Scientist: The target is a Bacillaceae protein annotated as containing a microcin J25-processing protein McjB C-terminal domain, and our sequence may cover just one domain. The binder is an 87-residue minibinder.

Target sequence: MMKYIQIIYETLLVNYYLKKYEFGYITELYGSKYGQLNQEGDMEKEKLTRLLNKIDKVCFWFFGNAQCLHRSLIGFKLVRKWGLPAELVIGVKKFPFGSHAWLEHDGSVVNDIQTVKESYIEVLRIGGQK

Starting binder: NEDDYRERLRKQLYLHMEFQFLLKGKSSALRRYVQRLFQELFDLEEEYERLLAQGKDSKKAEEVLRRINEIDDELKRIADALRAANQ

Modelled complex:
């Protein structure tokens, strides 16, 4: 079971990085460091959901809303470290222009509502099989 | 061409995502200004890709690219100012 203390640490770390570095650099760094962590270890769907909900709670506590980039970066790192090949996806709406980030695992959105796949055109996918 | 377009779009998406964080608690006027810049930037990127795909007048494509770079530079200046103000 992932403890809140670890999630708080990761949230503070990501927030520190985003204050110091450009978001794109941090996203690519997380992709390169954790995108290859396909370790043995299965996480039950219920356990994955609990982890991602805890991440959302911590992010809301620190930032006052569910910041999609913070949630998705933290989730990407932690889920990958637990052995699930989550993918970080970023998409756009054409009008009004908008962007959004979310996590997928096994073809399903895991840290957001499923309709984000329908509302946004995928532009970037990190951690996927290529 | 397609790889260059996707790379520019990735950079713009990263910056737009960061602005969702950086604009927290900022005025509606600043939010609307940044939103208008991103909308223009995305429209210009589509225009640039269309011009390159058609093999059309490289001077018009150069002008579109120059405007893209001007908007990108302005957005980066705003982001830097917001990072400094939010520390």
């Amino acid at each position: 079971m992932m403890k809140y203390i670890q999630i708080i640490y990761e949230t503070l770390l990501v927030n520190y990085y985003l204050k110091k570095y450009e978001f794109g650099y941090i996203t690519e760094l997380y992709g390169s460091k954790y995108g290859q962590l396909n370790q043995e270890g299965d996480m039950e769907k219920e356990k994955l959901t609990r982890l991602l909900n805890k991440i959302d709670k911590v992010c809301f506590w620190f930032f006052g809303n569910a910041q999609c980039l913070h949630r998705s970066l933290i989730g990407f790192k932690l889920v990958r470290k637990w052995g699930l090949p989550a993918e970080l996806v970023i998409g756009v709406k054409k009008f009004p222009f908008g962007s959004h980030a979310w996590l997928e695992h096994d073809g399903s959105v895991v840290n957001d509502i499923q309709t984000v796949k329908e509302s946004y055109i995928e532009v970037l996918r990190i951690g996927g099989q290529k | 061409n397609e790889d260059d377009y996707r790379e520019r779009l990735r950079k713009q998406l990263y910056l737009h995502m960061e602005f969702q964080f950086l604009l927290k608690g900022k005025s509606s006027a600043l939010r609307r200004y940044v939103q208008r810049l991103f909308q223009e930037l995305f429209d210009l990127e589509e225009e640039y890709e269309r011009l390159l795909a058609q093999g059309k007048d490289s001077k018009k494509a150069e002008e579109v690219l120059r405007r893209i770079n001007e908007i990108d530079d302005e957005l980066k200046r705003i982001a830097d100012a917001l990072r400094a103000a939010n520390q």

What is the site like?

Colleague: It spans target helices around Phe23 and Leu69, strands carrying Ile90, Ser99 and Val123, and a loop from Lys94 to Phe97. The binder meets it with its first two helices. All the structures and binding effects we discuss are computed, and none is measured.

Scientist: We compare each variant with the best design so far, the reference. What do Leu9Phe and Met17Arg do?

Colleague: Together they are predicted to be very harmful, and the model cannot place the binder reliably. In the reference, Leu9 rests on target Val123, and Met17 lies against target Phe23, Leu69 and Ser99. Burying a charge in that largely nonpolar pocket is probably costly, though the bulkier Phe9 may contribute.

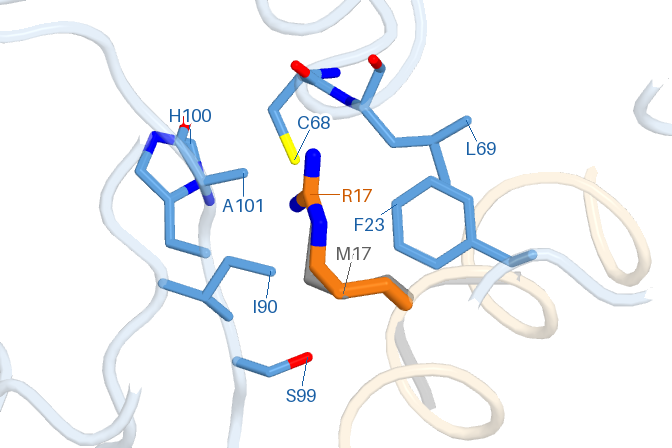
Met17Arg is overlaid on the earlier design's pose near target Phe23, Leu69 and Ile90, with the old side chain gray, the new one orange and target residues blue. These views use one predicted model apiece and draw its polar contacts as dashes; the text follows the consensus of the predictions, so the two can differ.

Scientist: What about Glu18Gly?

Colleague: Predicted affinity is higher, so this becomes the reference. Glu18 lies against target Phe23, which glycine only grazes, and the backbone of binder Gln20 gains a hydrogen bond to target Gln67. Removing a carboxylate from beside an aromatic ring and target Glu22 may be worth more than the lost contact.

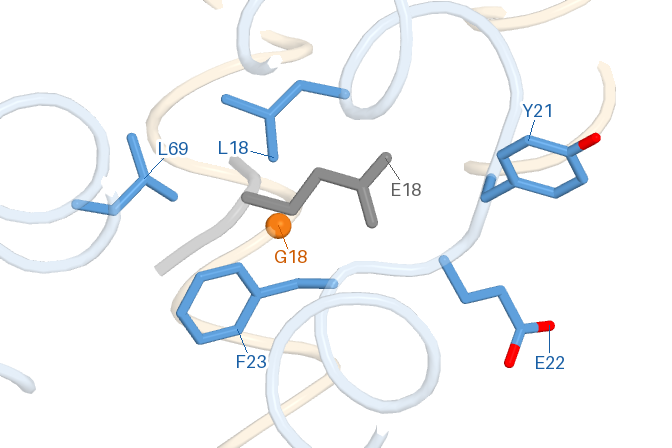
Glu18Gly is shown with target Leu18, Glu22, Phe23 and Leu69.

Scientist: And Phe21Gln with Phe42Tyr?

Colleague: The pair is predicted to destabilize the complex. Phe21 covers target Asn15, Leu18, Lys19 and His70, while glutamine only skims that area, and the hydrogen bond from binder Lys24 to the backbone of target Phe63 disappears. Tyr42 keeps target Lys94 and Phe97 and adds Val92. Losing the ring at 21 seems the likelier cause, but this variant cannot separate the two.

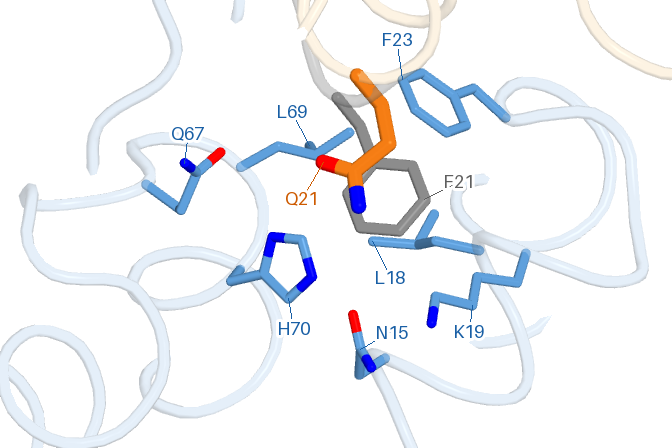
Phe21Gln is shown with target Asn15, Leu18, Lys19 and His70.

Scientist: Suppose Phe42Tyr comes with Met17Phe instead?

Colleague: Predicted affinity is much lower. Met17 sits among target Phe23, Leu69, Ile90, Ser99 and His100. Phenylalanine also reaches Cys68 and Ala101, yet binder Gln20 loses its hydrogen bonds to target Gln67 and Ser99. Tyr42 has the same partners as Phe42, so I suspect crowding at 17.

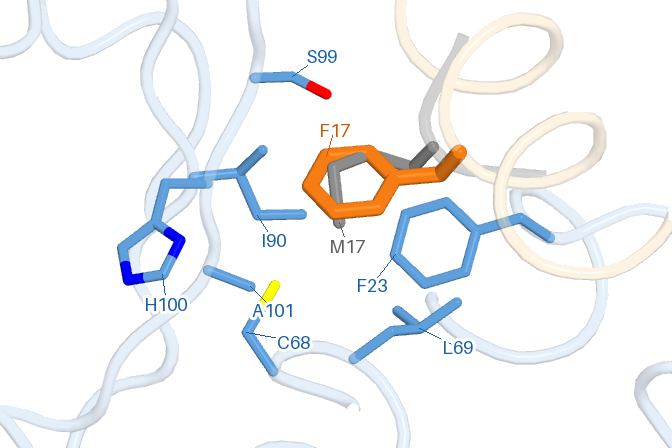
Met17Phe is shown with target Phe23, Cys68, Leu69, Ile90 and Ala101.

Scientist: How do Ala53Ser and Glu62Arg fare?

Colleague: They are predicted to be harmless, with no gain, and the reference stays. These positions, in the binder's second and third helices, make no lasting target contact before or after. The bond from binder Gln20 to target Gln67 goes here too, so it seems to matter little.

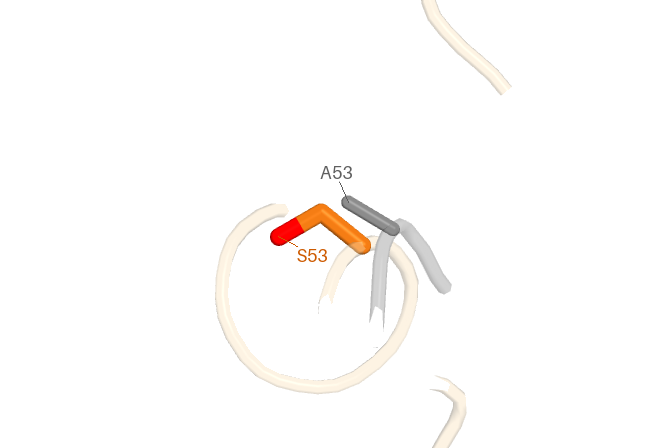
Ala53Ser is shown, with no target residue close enough to draw.

Scientist: What of Gln87Asn, at the binder's C-terminus?

Colleague: Predicted affinity is essentially unchanged. Gln87 only brushes target Lys19 and Lys20, and the shorter asparagine has no regular partner. So marginal a contact probably contributes little.

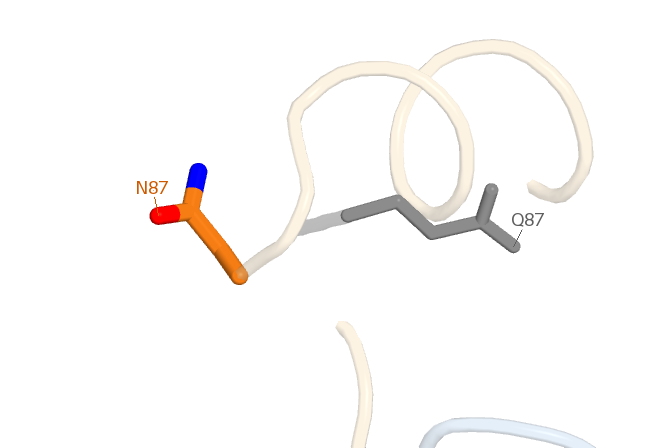
Gln87Asn is shown with the old binder overlaid on the new pose and no target residue near enough to draw.

Scientist: What does Met17Phe do alone?

Colleague: It is predicted to destabilize the complex greatly, so it needs no help from Phe42Tyr to do damage. The ring again adds target Cys68 and Ala101 to methionine's partners. Touching more is not the same as fitting, and in this reference a rigid ring may be too bulky where a flexible chain can adapt.

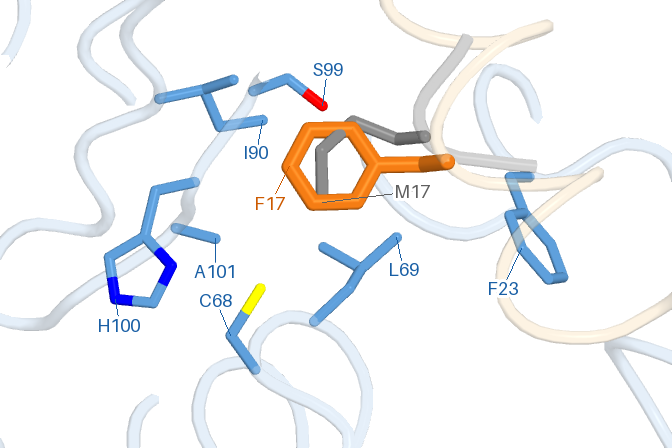
Met17Phe is shown among target Phe23, Leu69, Ile90, Ser99 and His100.

Scientist: And His16Met with Asp43Asn?

Colleague: That variant is predicted to be very harmful, and no dependable binding mode emerges. His16 lies along target Phe97, Gly98 and Ser99 and hydrogen-bonds to Ser99, a role methionine is poorly equipped for. Binder Asp43 has no lasting target contact, so losing the histidine is the more plausible cause.

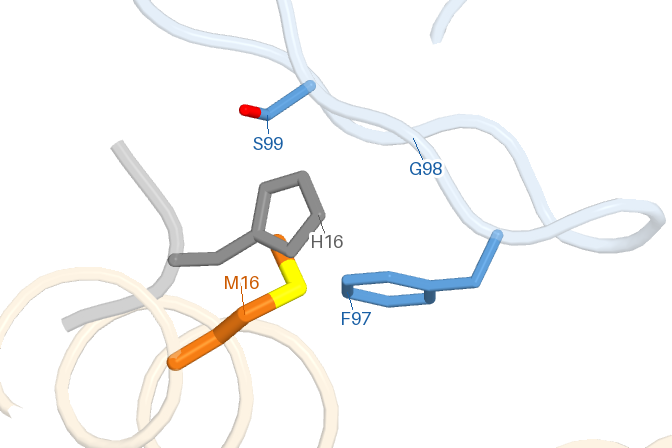
His16Met is shown with target Phe97, Gly98 and Ser99.

Scientist: What happens with Arg10Ala and Leu13Ala?

Colleague: The pair is predicted to be helpful, and both enter the reference. Arg10 gives up a salt bridge with target Glu28 and most of its contact with Leu124. Leu13 gives up its packing against target Ile90, Val92, Ser99 and Val123. In exchange, the backbone of Ala13 hydrogen-bonds to target Ser99, and binder Arg6 bonds to the backbone of target Glu122. Smaller side chains may let the first helix settle closer to the strands, though neither substitution can take sole credit.

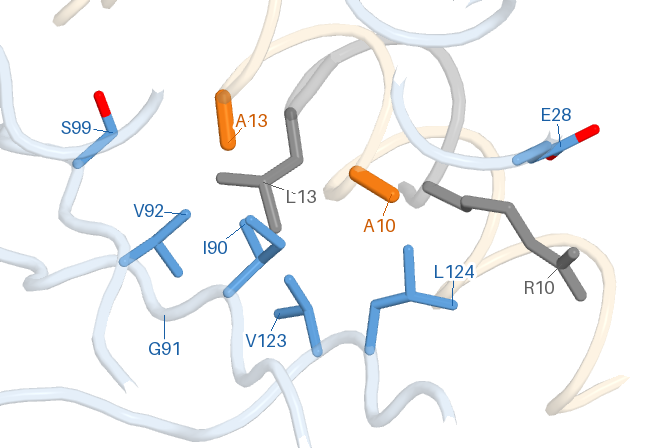
Leu13Ala and Arg10Ala are shown with target Glu28, Ile90, Val92, Ser99, Val123 and Leu124.

Scientist: How does Met17Phe behave on this reference?

Colleague: Here it is predicted to be harmless, though no better, so methionine stays. Met17 now contacts target Phe23, Cys68, Leu69 and Ile90, and the ring adds Ser99 and His100. Position 13 is one helical turn away, so trimming it may have made room. The same substitution can fare very differently when its neighbors change.

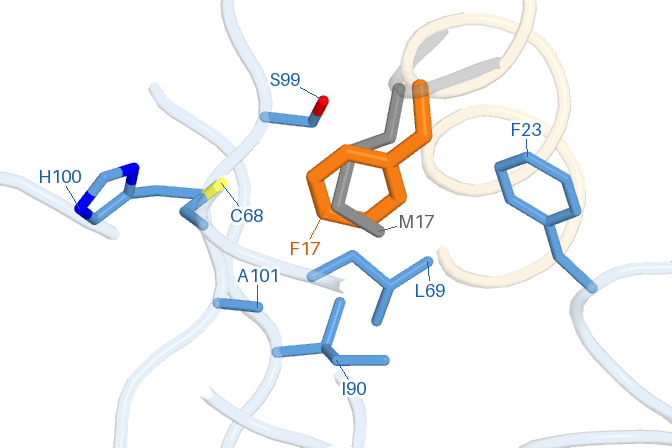
Met17Phe is shown with target Phe23, Cys68, Leu69, Ile90, Ser99 and His100.

Scientist: And Ala13Phe?

Colleague: Predicted affinity is far lower. The ring presses against target Ile90, Ser99 and His100, the backbone hydrogen bond to Ser99 is lost, and binder Met17 loses touch with target Ile90. A large side chain here probably props the helix away from the strands.

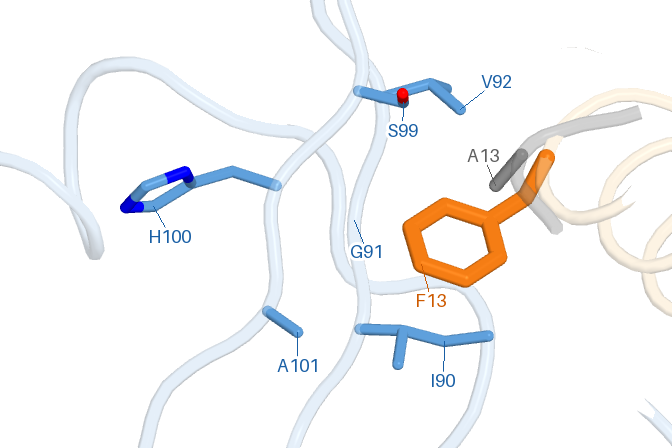
Ala13Phe is shown with target Ile90, Val92, Ser99 and His100.

Scientist: What about Tyr14Ala with Gln39Phe?

Colleague: They are predicted to be harmful. Tyr14 spreads over target Phe23, Gly24, Thr27, Ile90 and Leu124, whereas alanine just grazes Phe23 and Gly24. Gln39, in the second helix, hydrogen-bonds to the backbone of target Lys94 and Phe97. Phenylalanine cannot, and retains only contact with Phe95. Either loss could account for the result.

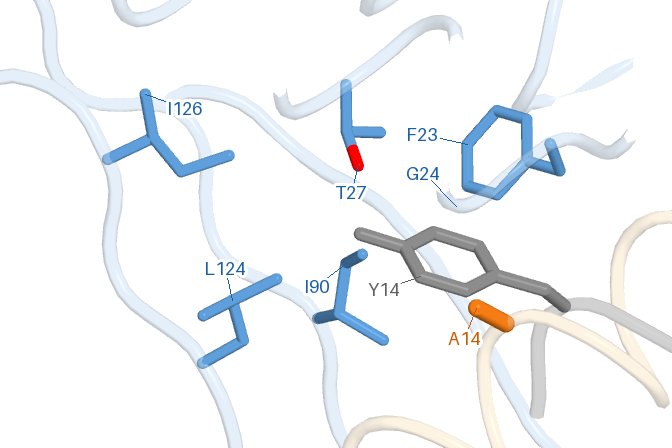
Tyr14Ala is shown with target Phe23, Gly24, Thr27, Ile90 and Leu124.

Scientist: And Gln39Tyr by itself?

Colleague: It is predicted to destabilize the complex severely. Tyrosine still bonds to the backbone of target Lys94 and touches Phe97, but loses the Phe97 backbone bond and the Phe95 contact. Binder Gln12 and Phe42 also lose contacts with that loop. Glutamine's amide can both donate and accept hydrogen bonds, and seems to fit the loop's backbone as a hydroxyl on a bulky ring does not.

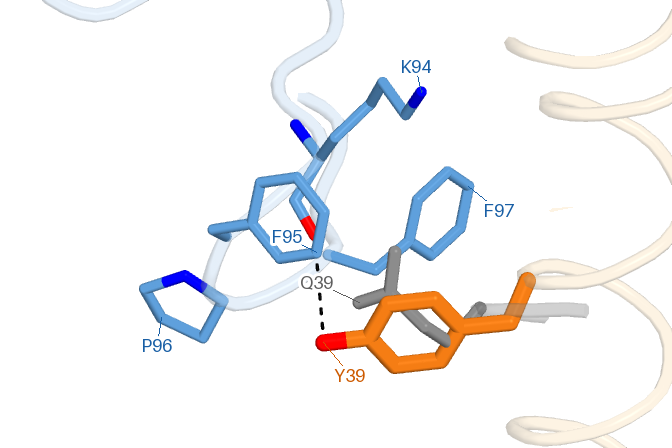
Gln39Tyr is shown with target Lys94, Phe95, Pro96 and Phe97.

Scientist: What do Gln12Ala and Ala13Gly do?

Colleague: They give lower predicted affinity. Gln12 rests against target Phe97, which alanine hardly reaches, while Gly13 keeps the backbone bond to target Ser99. The cost could come from uncovering Phe97, from glycine loosening the helix, or both.

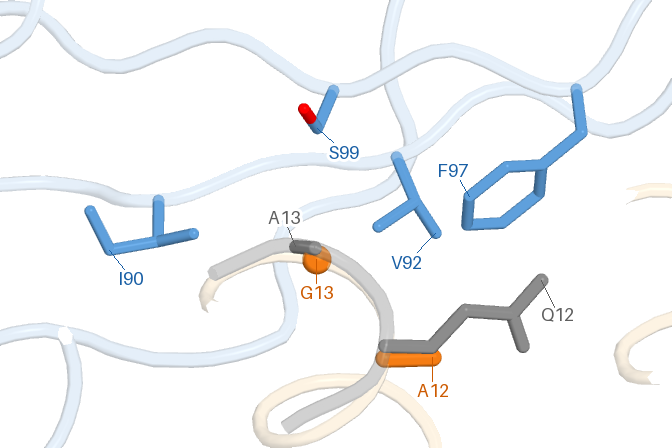
Ala13Gly and Gln12Ala are shown with target Ile90, Val92, Phe97 and Ser99.

Scientist: How about Gln35Lys with Gln39Met?

Colleague: This pair is predicted to be very harmful. Both glutamines hydrogen-bond to the backbone of target Phe97, and Gln39 also to that of Lys94. Neither replacement holds any lasting target contact, and binder Gln12 and Phe42 again lose contacts with the loop. The amides appear to anchor this side of the interface, although their shares are not separated here.

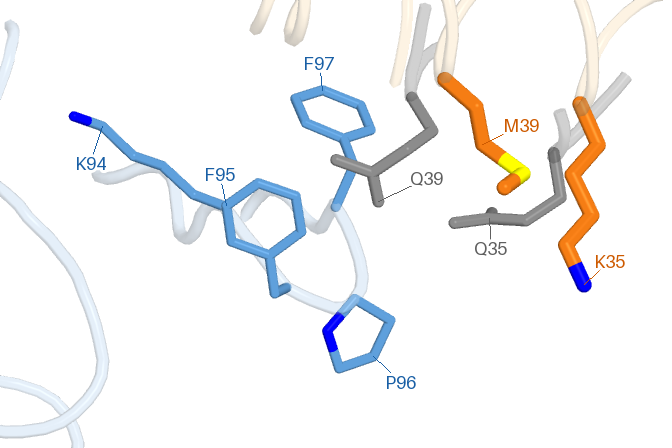
Gln39Met and Gln35Lys are shown with target Lys94, Phe95, Pro96 and Phe97.

Scientist: And Gly18Asn with Lys24Arg?

Colleague: They are predicted to stabilize the complex, and the reference takes both. Arg24, in a binder loop, keeps lysine's hydrogen bond to the backbone of target Phe63 and also lies against that residue, as a flat guanidinium group can. Asn18 lightly touches target Leu18 and Leu69 instead of Phe23. Binder Ala10 and Lys11 gain contact with target Phe23, while Tyr14 leaves target Gly24, Thr27 and Ile90. The benefit could come from either substitution, perhaps through this rearrangement.

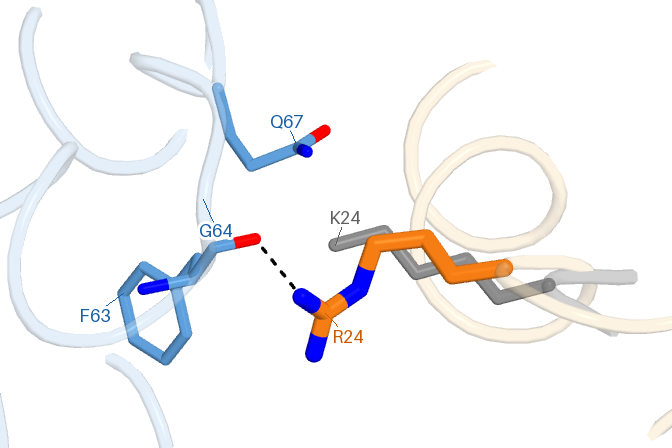
Lys24Arg is shown with target Phe63, Gly64 and Gln67.

Scientist: What does Phe42Tyr do alone?

Colleague: Predicted affinity holds about level, and Phe42 stays. Either ring lies against target Lys94 and Phe97, and the hydroxyl adds no hydrogen bond to the target. That fits the idea that its companion substitutions caused the earlier losses, though the reference has changed since.

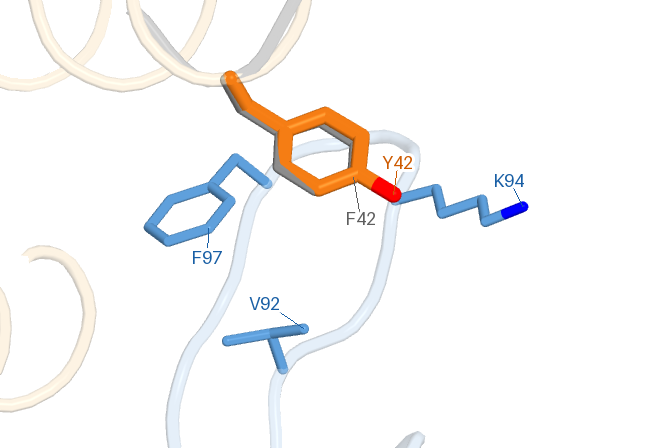
Phe42Tyr is shown with target Val92, Lys94 and Phe97.

Scientist: And Asp73Arg?

Colleague: It is predicted to be harmless and brings no advantage. Neither side chain at this third-helix position keeps contact with the target, which probably explains why reversing the charge matters so little.

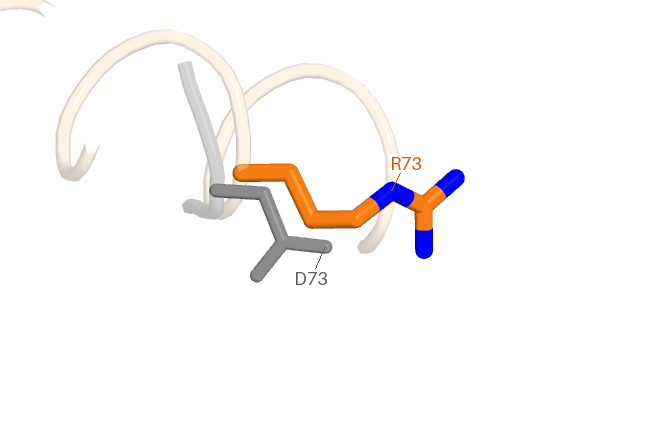
Asp73Arg is shown, with no target residue within drawing range.

Scientist: Which design is best overall?

Colleague: The reference carrying Arg10Ala, Leu13Ala, Lys24Arg and Glu18Asn, reached by way of glycine. Its predicted affinity is far higher than the starting design's, and its interface is modelled with confidence.

Final binder: NEDDYRERLAKQAYLHMNFQFLLRGKSSALRRYVQRLFQELFDLEEEYERLLAQGKDSKKAEEVLRRINEIDDELKRIADALRAANQ

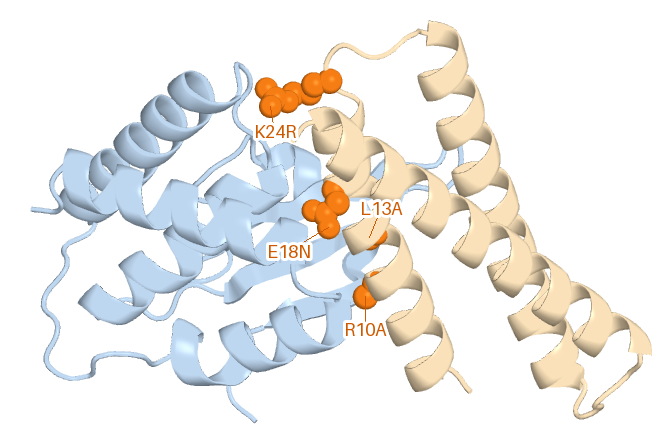
The whole final complex is shown with the target pale blue, the binder pale orange and side chains that differ from the start as orange spheres.

Scientist: So what does this target want from a binder?

Colleague: On the first helix, the predictions favor alanine at 10 and 13, facing the target's strands, and a flexible, nonpolar methionine at 17 in the pocket by target Leu69 and Ile90. They favor keeping His16 bonded to target Ser99, Gln12 against Phe97, and the rings of Tyr14 and Phe21 against the target's helices, with a small uncharged residue at 18 and arginine at 24 beside target Phe63. Much of this evidence comes from paired substitutions.

On the second helix, they favor glutamines at 35 and 39 to bond with the backbone of the target's Lys94 to Phe97 loop, with either phenylalanine or tyrosine at 42. Binder Glu46 adds a salt bridge to target Lys94, though no variant tests it.

They argue against bulk at 13, replacing the amide at 39, and probably a charge at 17 or glycine at 13. A ring at 17 is tolerated only once 10 and 13 are trimmed, and the substitutions tried away from the interface bring no predicted gain.